Side-chain replacements in a minibinder against a Priestia HIT family protein

How can a small helical protein cover a surface where greasy side chains lie among charges and exposed backbone? Burying hydrocarbon generally pays, but polar groups stripped of water need new partners. That was the problem facing a 93-residue minibinder against a HIT family protein from Priestia.

Target sequence: MSDCLICNSEESNFFFNTKYFQVKHGLMASQILGYLILSPKRHLEAWSDMSEEELAEFPNLIKNLESLLIKHVNAERVYTVTISEAVRHLHFHLIPRSNTAEVKGIDLIQQATQQKVQTNNYISPESIHSLQETLKKDLEKNIYKNLKS

Starting binder: SRERDQRIVVDAIRSAKNLKELREIAEKILKAVEDNETMAGVAKNQINLIKHFESQDTPEMVKLLSENLILATFYALEFQPDSILEKIASAFQ

Folding the sequences together gives this model.
Amino acid sequence: MSDCLICNSEESNFFFNTKYFQVKHGLMASQILGYLILSPKRHLEAWSDMSEEELAEFPNLIKNLESLLIKHVNAERVYTVTISEAVRHLHFHLIPRSNTAEVKGIDLIQQATQQKVQTNNYISPESIHSLQETLKKDLEKNIYKNLKS
Amino acid sequence: SRERDQRIVVDAIRSAKNLKELREIAEKILKAVEDNETMAGVAKNQINLIKHFESQDTPEMVKLLSENLILATFYALEFQPDSILEKIASAFQ
């Protein structure tokens, strides 16, 4: 029996999938355009549970995601955070801190993970969809191009 | 159990047929956790989010905001004792 929120997600809920990993936009309520969730498809609860094949794929995926966030959402920094306490399925928060952001550091991480909330403007579903399409195109180009090399 | 409580809460949120019902569910969550600053803040933010989009009361928006409420609640619960989840689940029994 599985009550894992990530395992029970359909593959179509993730805008990009590799052999071992899946990527989606993070929580809309966090009000951070380009906030991403990266998780292995297999239910792992720790880094140390990664297979060699999973581990081999992971660094290039992280590198590409960070580069594209810098390019497309003007990220000056991308924070990479994993906790996986309430949802035990290993997942990584990729949190872009934009050049224009007034909130940064631990406060931005708290905003992303809903330990602090913003009540201002909400990012729209349309802007999330548009960003996801852009990222998907570039990831497919970057990731699958290297398979021929 | 934690799994049972999670299922109760998830099922309650996913039972919403429209944005008004979803907001009412978020208000029940708020009442259940009003003493907890973090959880109350999340619930209030979710209520405001649902209100912001209430003019777009389509099945797609209901599904999007229901999943948003589920994720925000469980992200926030990451740093809370299981008794908080129990309180929320009890509101829907």
């Amino acid at each position: 029996m599985s009550d894992c929120l990530i395992c029970n997600s359909e593959e179509s809920n993730f805008f990009f999938n590799t052999k071992y990993f899946q990527v989606k936009h993070g929580l809309m309520a966090s009000q951070i355009l380009g906030y991403l969730i990266l998780s292995p498809k297999r239910h792992l609860e720790a880094w140390s549970d990664m297979s060699e094949e999973e581990l081999a794929e992971f660094p290039n995926l992280i590198k590409n995601l960070e580069s594209l966030l810098i390019k497309h959402v003007n990220a000056e920094r991308v924070y990479t955070v994993t906790i996986s306490e309430a949802v035990r399925h290993l997942h990584f928060h990729l949190i872009p801190r934009s050049n224009t952001a007034e909130v940064k550091g631990i406060d931005l991480i708290q905003q992303a993970t809903q330990q602090k909330v913003q009540t201002n403007n909400y990012i729209s579903p349309e802007s999330i969809h548009s960003l996801q399409e852009t990222l998907k195109k570039d990831l497919e180009k970057n990731i699958y191009k290297n398979l021929k090399s | 159990s934690r799994e049972r409580d999670q299922r109760i809460v998830v099922d309650a949120i996913r039972s919403a047929k429209n944005l008004k019902e979803l907001r009412e569910i978020a208000e029940k969550i708020l009442k259940a956790v009003e003493d907890n600053e973090t959880m109350a803040g999340v619930a209030k933010n979710q209520i405001n989010l649902i209100k912001h989009f209430e003019s777009q009361d389509t099945p797609e928006m209901v599904k999007l905001l229901s999943e948003n409420l589920i994720l925000a609640t469980f992200y926030a619960l990451e740093f809370q004792p299981d008794s908080i989840l129990e309180k929320i689940a009890s509101a829907f029994q």

All structures were computational predictions, and each outcome came from scoring the modelled interface, with nothing measured. Each mutant was built on, and compared with, the best design so far. Replacements always refer to the binder.

1. Gln6→His + Gly41→Met left predicted binding about the same. Position 6, in helix 1, gave up a hydrogen bond to the backbone of target Asp3 and only grazed Ala86. Met41, in helix 3, made fuller contact with target Val117, perhaps compensating. The starting design stayed.

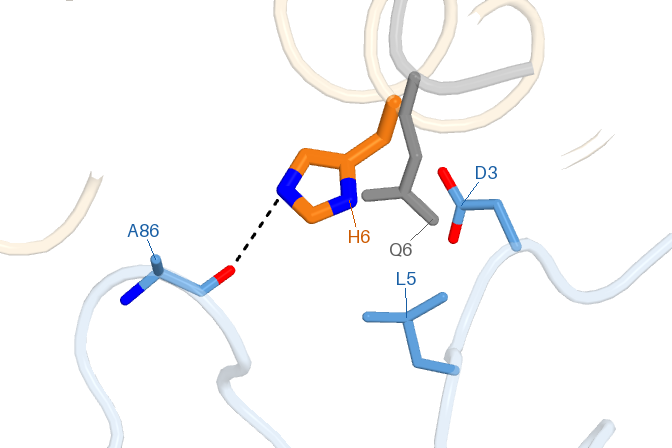
Gln6→His near target Asp3, Leu5 and Ala86, with the old side chain gray, the new one orange and target residues blue. The close-ups each come from a single predicted structure, whose polar contacts are dashed; only those that persist from model to model count as bonds in the text.

2. Arg7→Phe + Phe74→Leu made no real difference to the calculation and was not kept. The salt bridge from Arg7 to target Asp3 disappeared, and position 74, in helix 4, moved from target Leu5 to Val87. That bridge therefore seemed dispensable, at least in this combination.

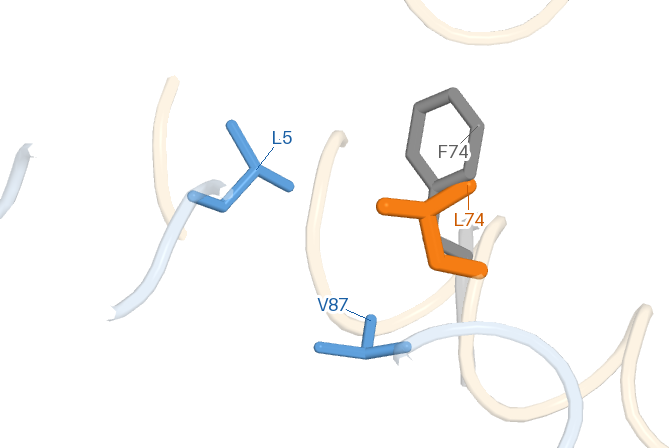
Phe74→Leu with target Leu5 and Val87.

3. Asn48→Ser + Ala72→Val was predicted to destabilize the complex. Asn48 had only brushed target Thr119 and Tyr122, while Ala72 lay against target Leu27. Branched valine may have crowded that spot, but the mutant could not be placed reliably, so the cause remained uncertain.

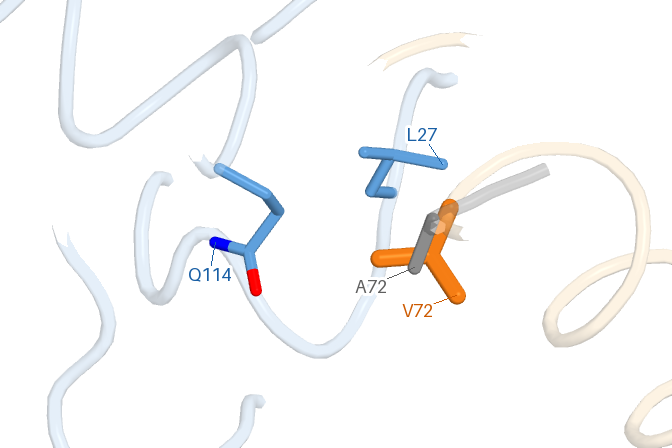
Ala72→Val with target Leu27 and Gln114.

4. Val42→Leu + Tyr75→Asn came out about even in the prediction and was set aside. Leu42 loosened the contact with target Gln114. Asn75 lost the ring's packing against target Leu27 and His93 but hydrogen-bonded to Tyr35 and, through backbone, Gln115, possibly a fair exchange.

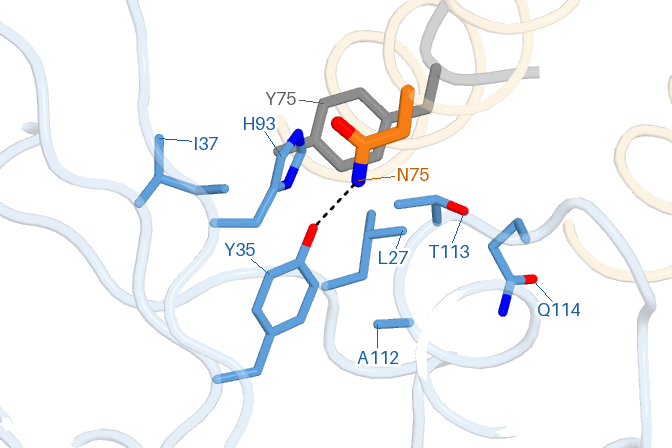
Tyr75→Asn with target Leu27, Tyr35, His93 and Thr113.

5. Arg2→Leu + Leu71→Glu + Glu78→Asp was expected to hurt. Position 2 lost its contact with target Ala86. Yet Glu71 formed a salt bridge with target Lys24, and Asp78 hydrogen-bonded to the target backbone from Glu85 to Val87. These contacts did not readily explain the loss.

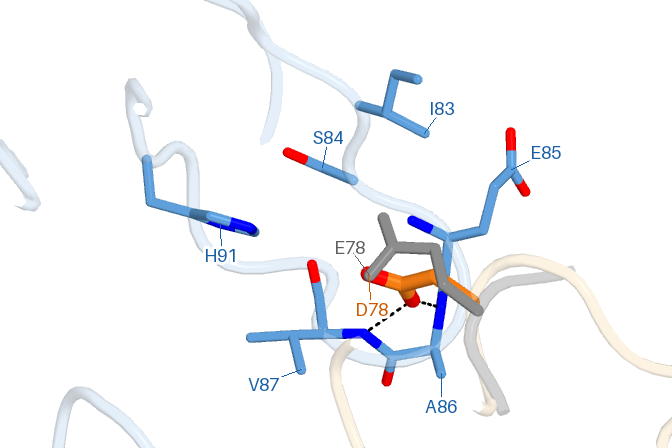
Glu78→Asp beside target Glu85, Ala86 and Val87.

6. Asn68→Glu + Leu71→Glu gave a large predicted gain. In helix 4, Glu68 retained the hydrogen bonds to the backbone of target Met28 and Ala29 and added packing against Leu27 and Met28. Glu71 paired with target Lys24 while still touching Leu27. Glutamate plausibly suited both sites because its methylenes can cover hydrophobic surface while its carboxylate reaches a donor. Neither replacement was tested alone, and both were carried forward.

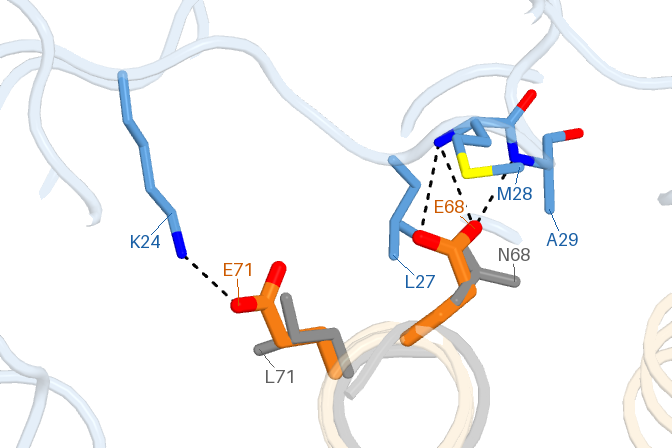
Asn68→Glu + Leu71→Glu with target Lys24, Leu27, Met28 and Ala29.

7. Asn45→Ile + Leu49→Asn + Glu78→Pro was predicted to weaken binding. Ile45 moved from target Val117 to Gln114 and Gln118, Asn49 abandoned target Met28 and Tyr122 for Ala29, and Pro78 lost the hydrogen bonds to the target's 84–86 backbone. The binder also shifted. Lost hydrophobic cover and a proline within helix 4 were both plausible costs.

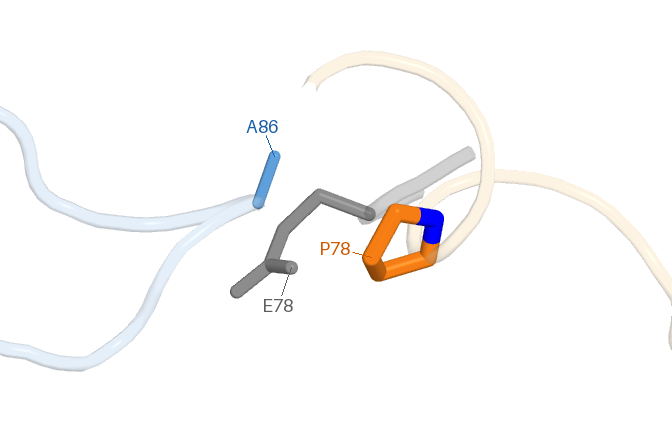
Glu78→Pro near target Ala86, with the old binder overlaid on the new pose.

8. Thr38→Ile + Gly41→Gln had a neutral predicted effect and was not retained. In helix 3, Gln41 rested against target Val117, which glycine had scarcely reached, but Ile38 made weaker contact with target Gln115 than threonine had. The two may have cancelled.

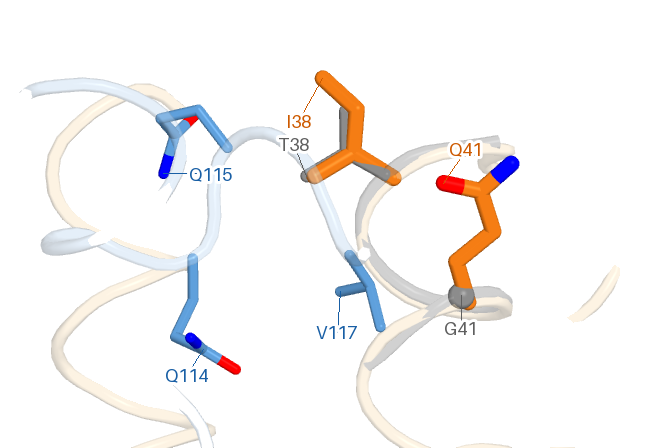
Thr38→Ile + Gly41→Gln with target Gln114, Gln115 and Val117.

9. Thr38→His + Gly41→Gln + Phe74→Met was predicted to stabilize the complex. His38 preserved contact with target Gln115, Gln41 now lay along target Gln115, Lys116 and Val117, and Met74 switched from target Leu5 to Val87. Binder Val42 and Asn45 also gained hydrogen bonds to the backbone of target Gln114. A closer fit to this loop may have helped, although Gln41 had not sufficed in the previous mutant. All three joined the best design so far.

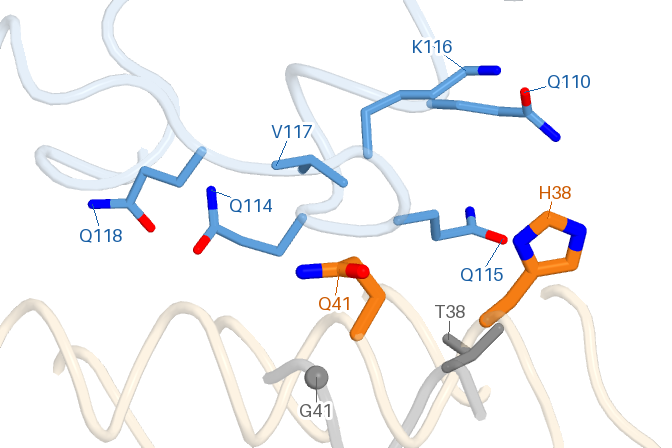
Thr38→His + Gly41→Gln along the target loop from Gln114 to Gln118.

10. Arg7→Ser + Phe79→Arg was disfavored by the calculation. Ser7 lost the salt bridge to target Asp3, position 79 left target Ile83 and Thr113 for Ala86, and the binder moved. Since mutant 2 had tolerated losing that bridge, removing the ring was the likelier cost.

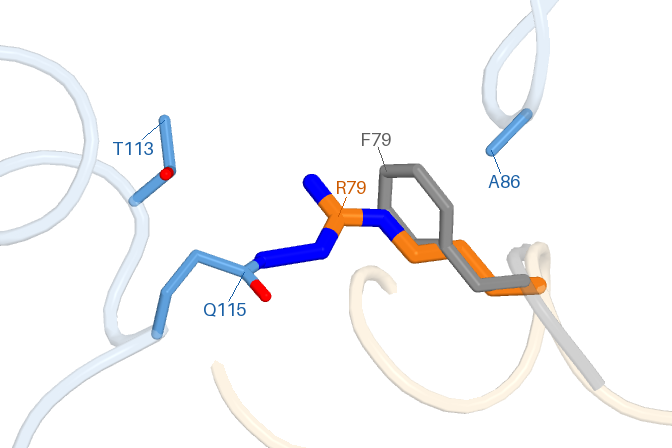
Phe79→Arg with target Ala86, Thr113 and Gln115, the old binder overlaid on the new pose.

11. Tyr75→Gln + Phe79→Ile brought a predicted loss. Tyr75 had by now settled against target Ile37, His91 and His93; glutamine instead touched Leu27 and hydrogen-bonded to Tyr35, Thr113 and Gln114. Ile79 traded target Ile83 and Thr113 for Gln114. Removing both rings may have cost too much packing, though mutant 4 had managed without the tyrosine.

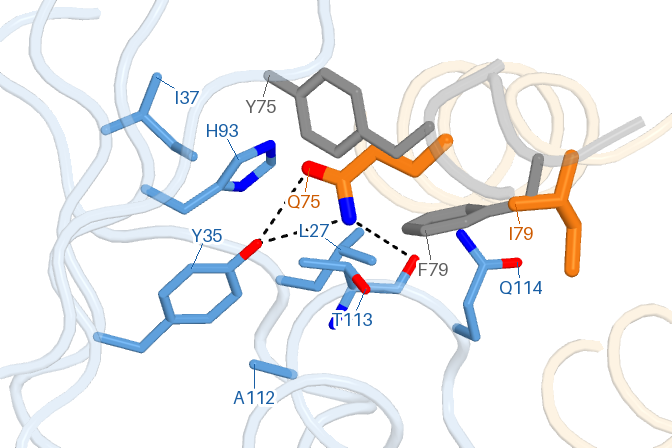
Tyr75→Gln + Phe79→Ile with target Tyr35, Ile37, His93, Thr113 and Gln114.

12. His38→Thr + Tyr75→Phe + Glu78→Asp was expected to hurt binding. Locally, much survived: Thr38 touched target Gln115, Phe75 kept the ring's contacts and added target Val87, and Asp78 still bonded to target His91 and nearby backbone. However, helix 3 lost hydrogen bonds to target Gln114 and Gln118, suggesting an indirect cost.

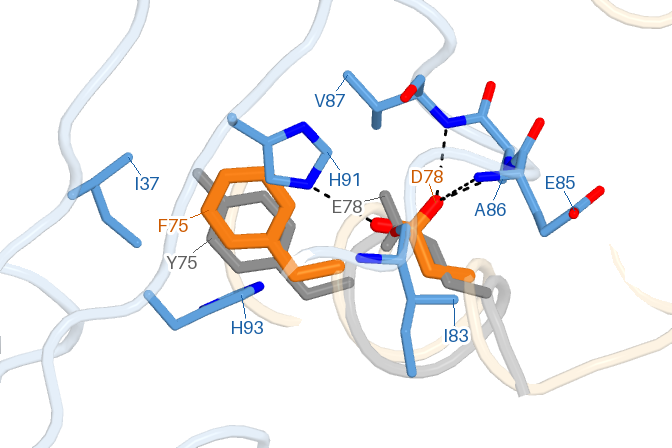
Tyr75→Phe + Glu78→Asp with target Ile37, Glu85, Val87, His91 and His93.

13. Val42→Ile + Leu64→Tyr + Met74→Leu was predicted to destabilize the complex. Tyr64 covered target Met28 and Pro125 more fully, and Leu74 stayed on target Val87. Ile42 reached target Val117 but lost the backbone hydrogen bond to Gln114, while binder Gln41 slipped off target Gln115 and Lys116. The extra packing apparently did not repay this rearrangement.

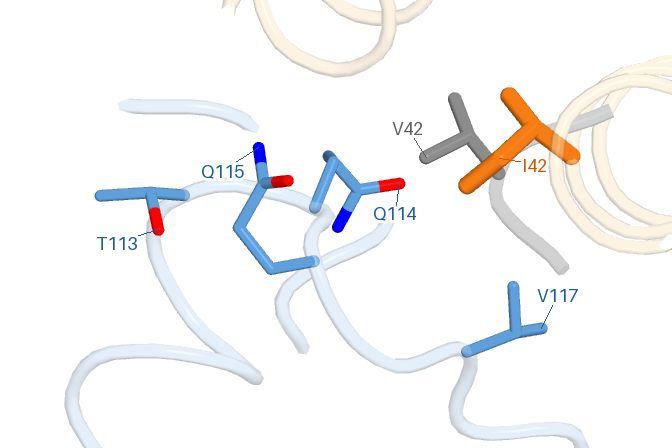
Val42→Ile with target Gln114, Gln115 and Val117.

14. Leu49→Trp + Glu68→Ile produced a large predicted loss. Trp49 still lay against target Met28 and Tyr122 and added Ala29. Ile68, however, lost contact with target Leu27 and could not hydrogen-bond to the Met28 and Ala29 backbone. Leaving that backbone without a partner was probably costly, though tryptophan's bulk may have contributed.

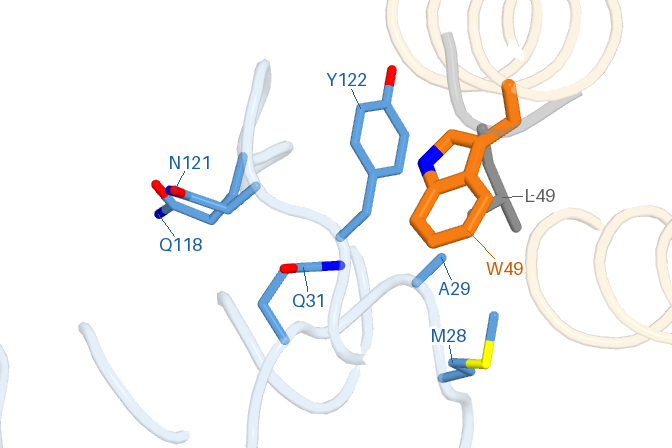
Leu49→Trp with target Met28, Ala29 and Tyr122.

15. Gln6→Thr + Gln41→Ser + Ile50→Val barely moved the prediction and was not adopted. Thr6 lost a hydrogen bond to the backbone of target Ala86, and position 50 stayed clear of the target. Ser41 still touched target Gln115, Lys116 and Val117, so a long side chain seemed unnecessary there.

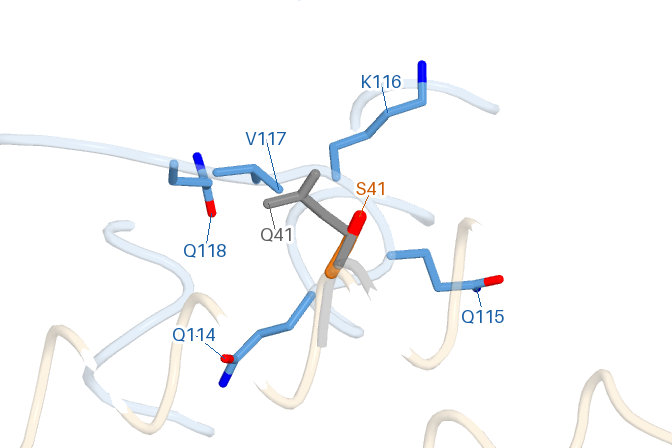
Gln41→Ser with target Gln115, Lys116 and Val117.

16. Leu49→Met + Ala72→Leu was predicted to weaken binding. Both kept their old partners, with Met49 adding target Ala29 and Leu72 adding target Gln114, but binder Gln41 lost target Gln115 and Lys116. Extra bulk may have displaced that loop, consistent with limited room at position 72.

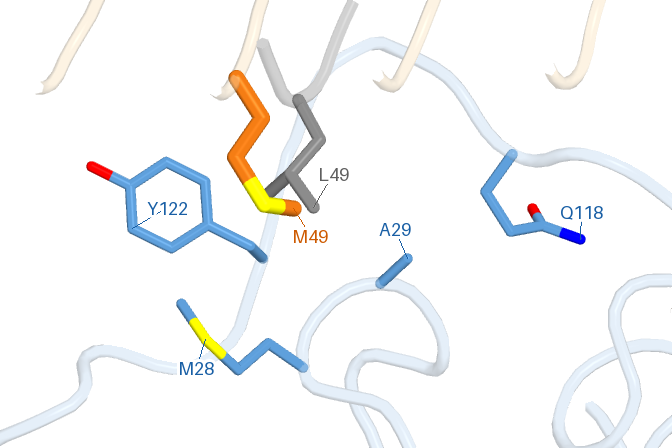
Leu49→Met with target Met28, Ala29 and Tyr122.

17. Arg2→Glu + Glu78→Lys was favored by the calculation, and both were kept. The binder shifted, and position 78 exchanged its hydrogen bonds around target Ser84, Val87 and His91 for one to the Asp3 backbone, with lysine's long chain lying against Leu5, Ala86 and Val87. Glu2 removed a like-charge approach to target Arg88 but created another with Asp3. Binder Met61 and Leu64 gained packing on target Pro125 and Met28, respectively, so the benefit may have come from the overall reseating.

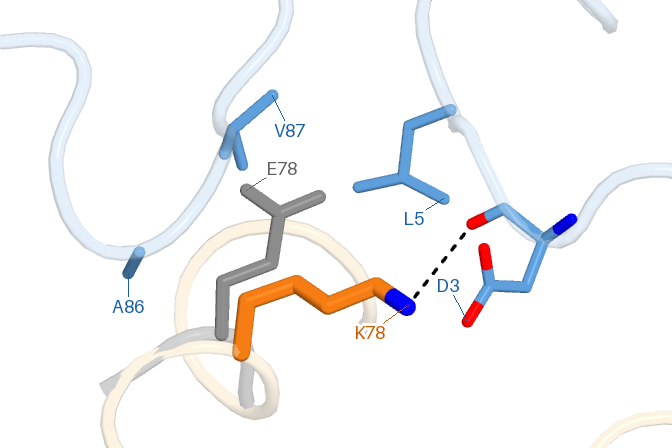
Glu78→Lys with target Asp3, Leu5, Ala86 and Val87, the old binder overlaid on the new pose.

Mutant 17 was the best overall, with a confidently modelled interface and a large predicted gain over the start. It carried Arg2→Glu + Thr38→His + Gly41→Gln + Asn68→Glu + Leu71→Glu + Phe74→Met + Glu78→Lys.

Final binder: SEERDQRIVVDAIRSAKNLKELREIAEKILKAVEDNEHMAQVAKNQINLIKHFESQDTPEMVKLLSEELIEATMYALKFQPDSILEKIASAFQ

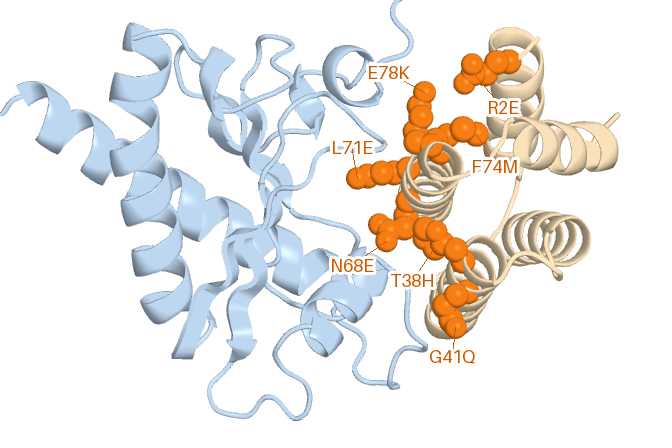
The final complex, with the target pale blue, the binder pale orange and side chains that differ from the start as orange spheres.

What did this target want? The predictions most strongly favored the binder's Glu68 and Glu71 together, covering target Leu27 while meeting the Met28–Ala29 backbone and Lys24. Beside them, binder Leu49, His52, Phe53, Met61 and Leu64 supplied largely hydrophobic cover for target Met28, Tyr122 and Pro125. Polar Gln41 and Asn45 followed the target's 114–118 loop, while Met74, Tyr75, Lys78 and Phe79 offered long or aromatic side chains to the patch around target Leu5, Ala86, Val87 and His91. Helix 1 contacts seemed comparatively expendable.

Because replacements always came in groups, the cautions are inferences. The predictions favored keeping leucine at binder position 49, a small residue at 72 and a ring at 79, and avoiding aspartate or proline at 78. Above all, they argued against a purely hydrophobic side chain at 68, where the target's backbone offered hydrogen bonds.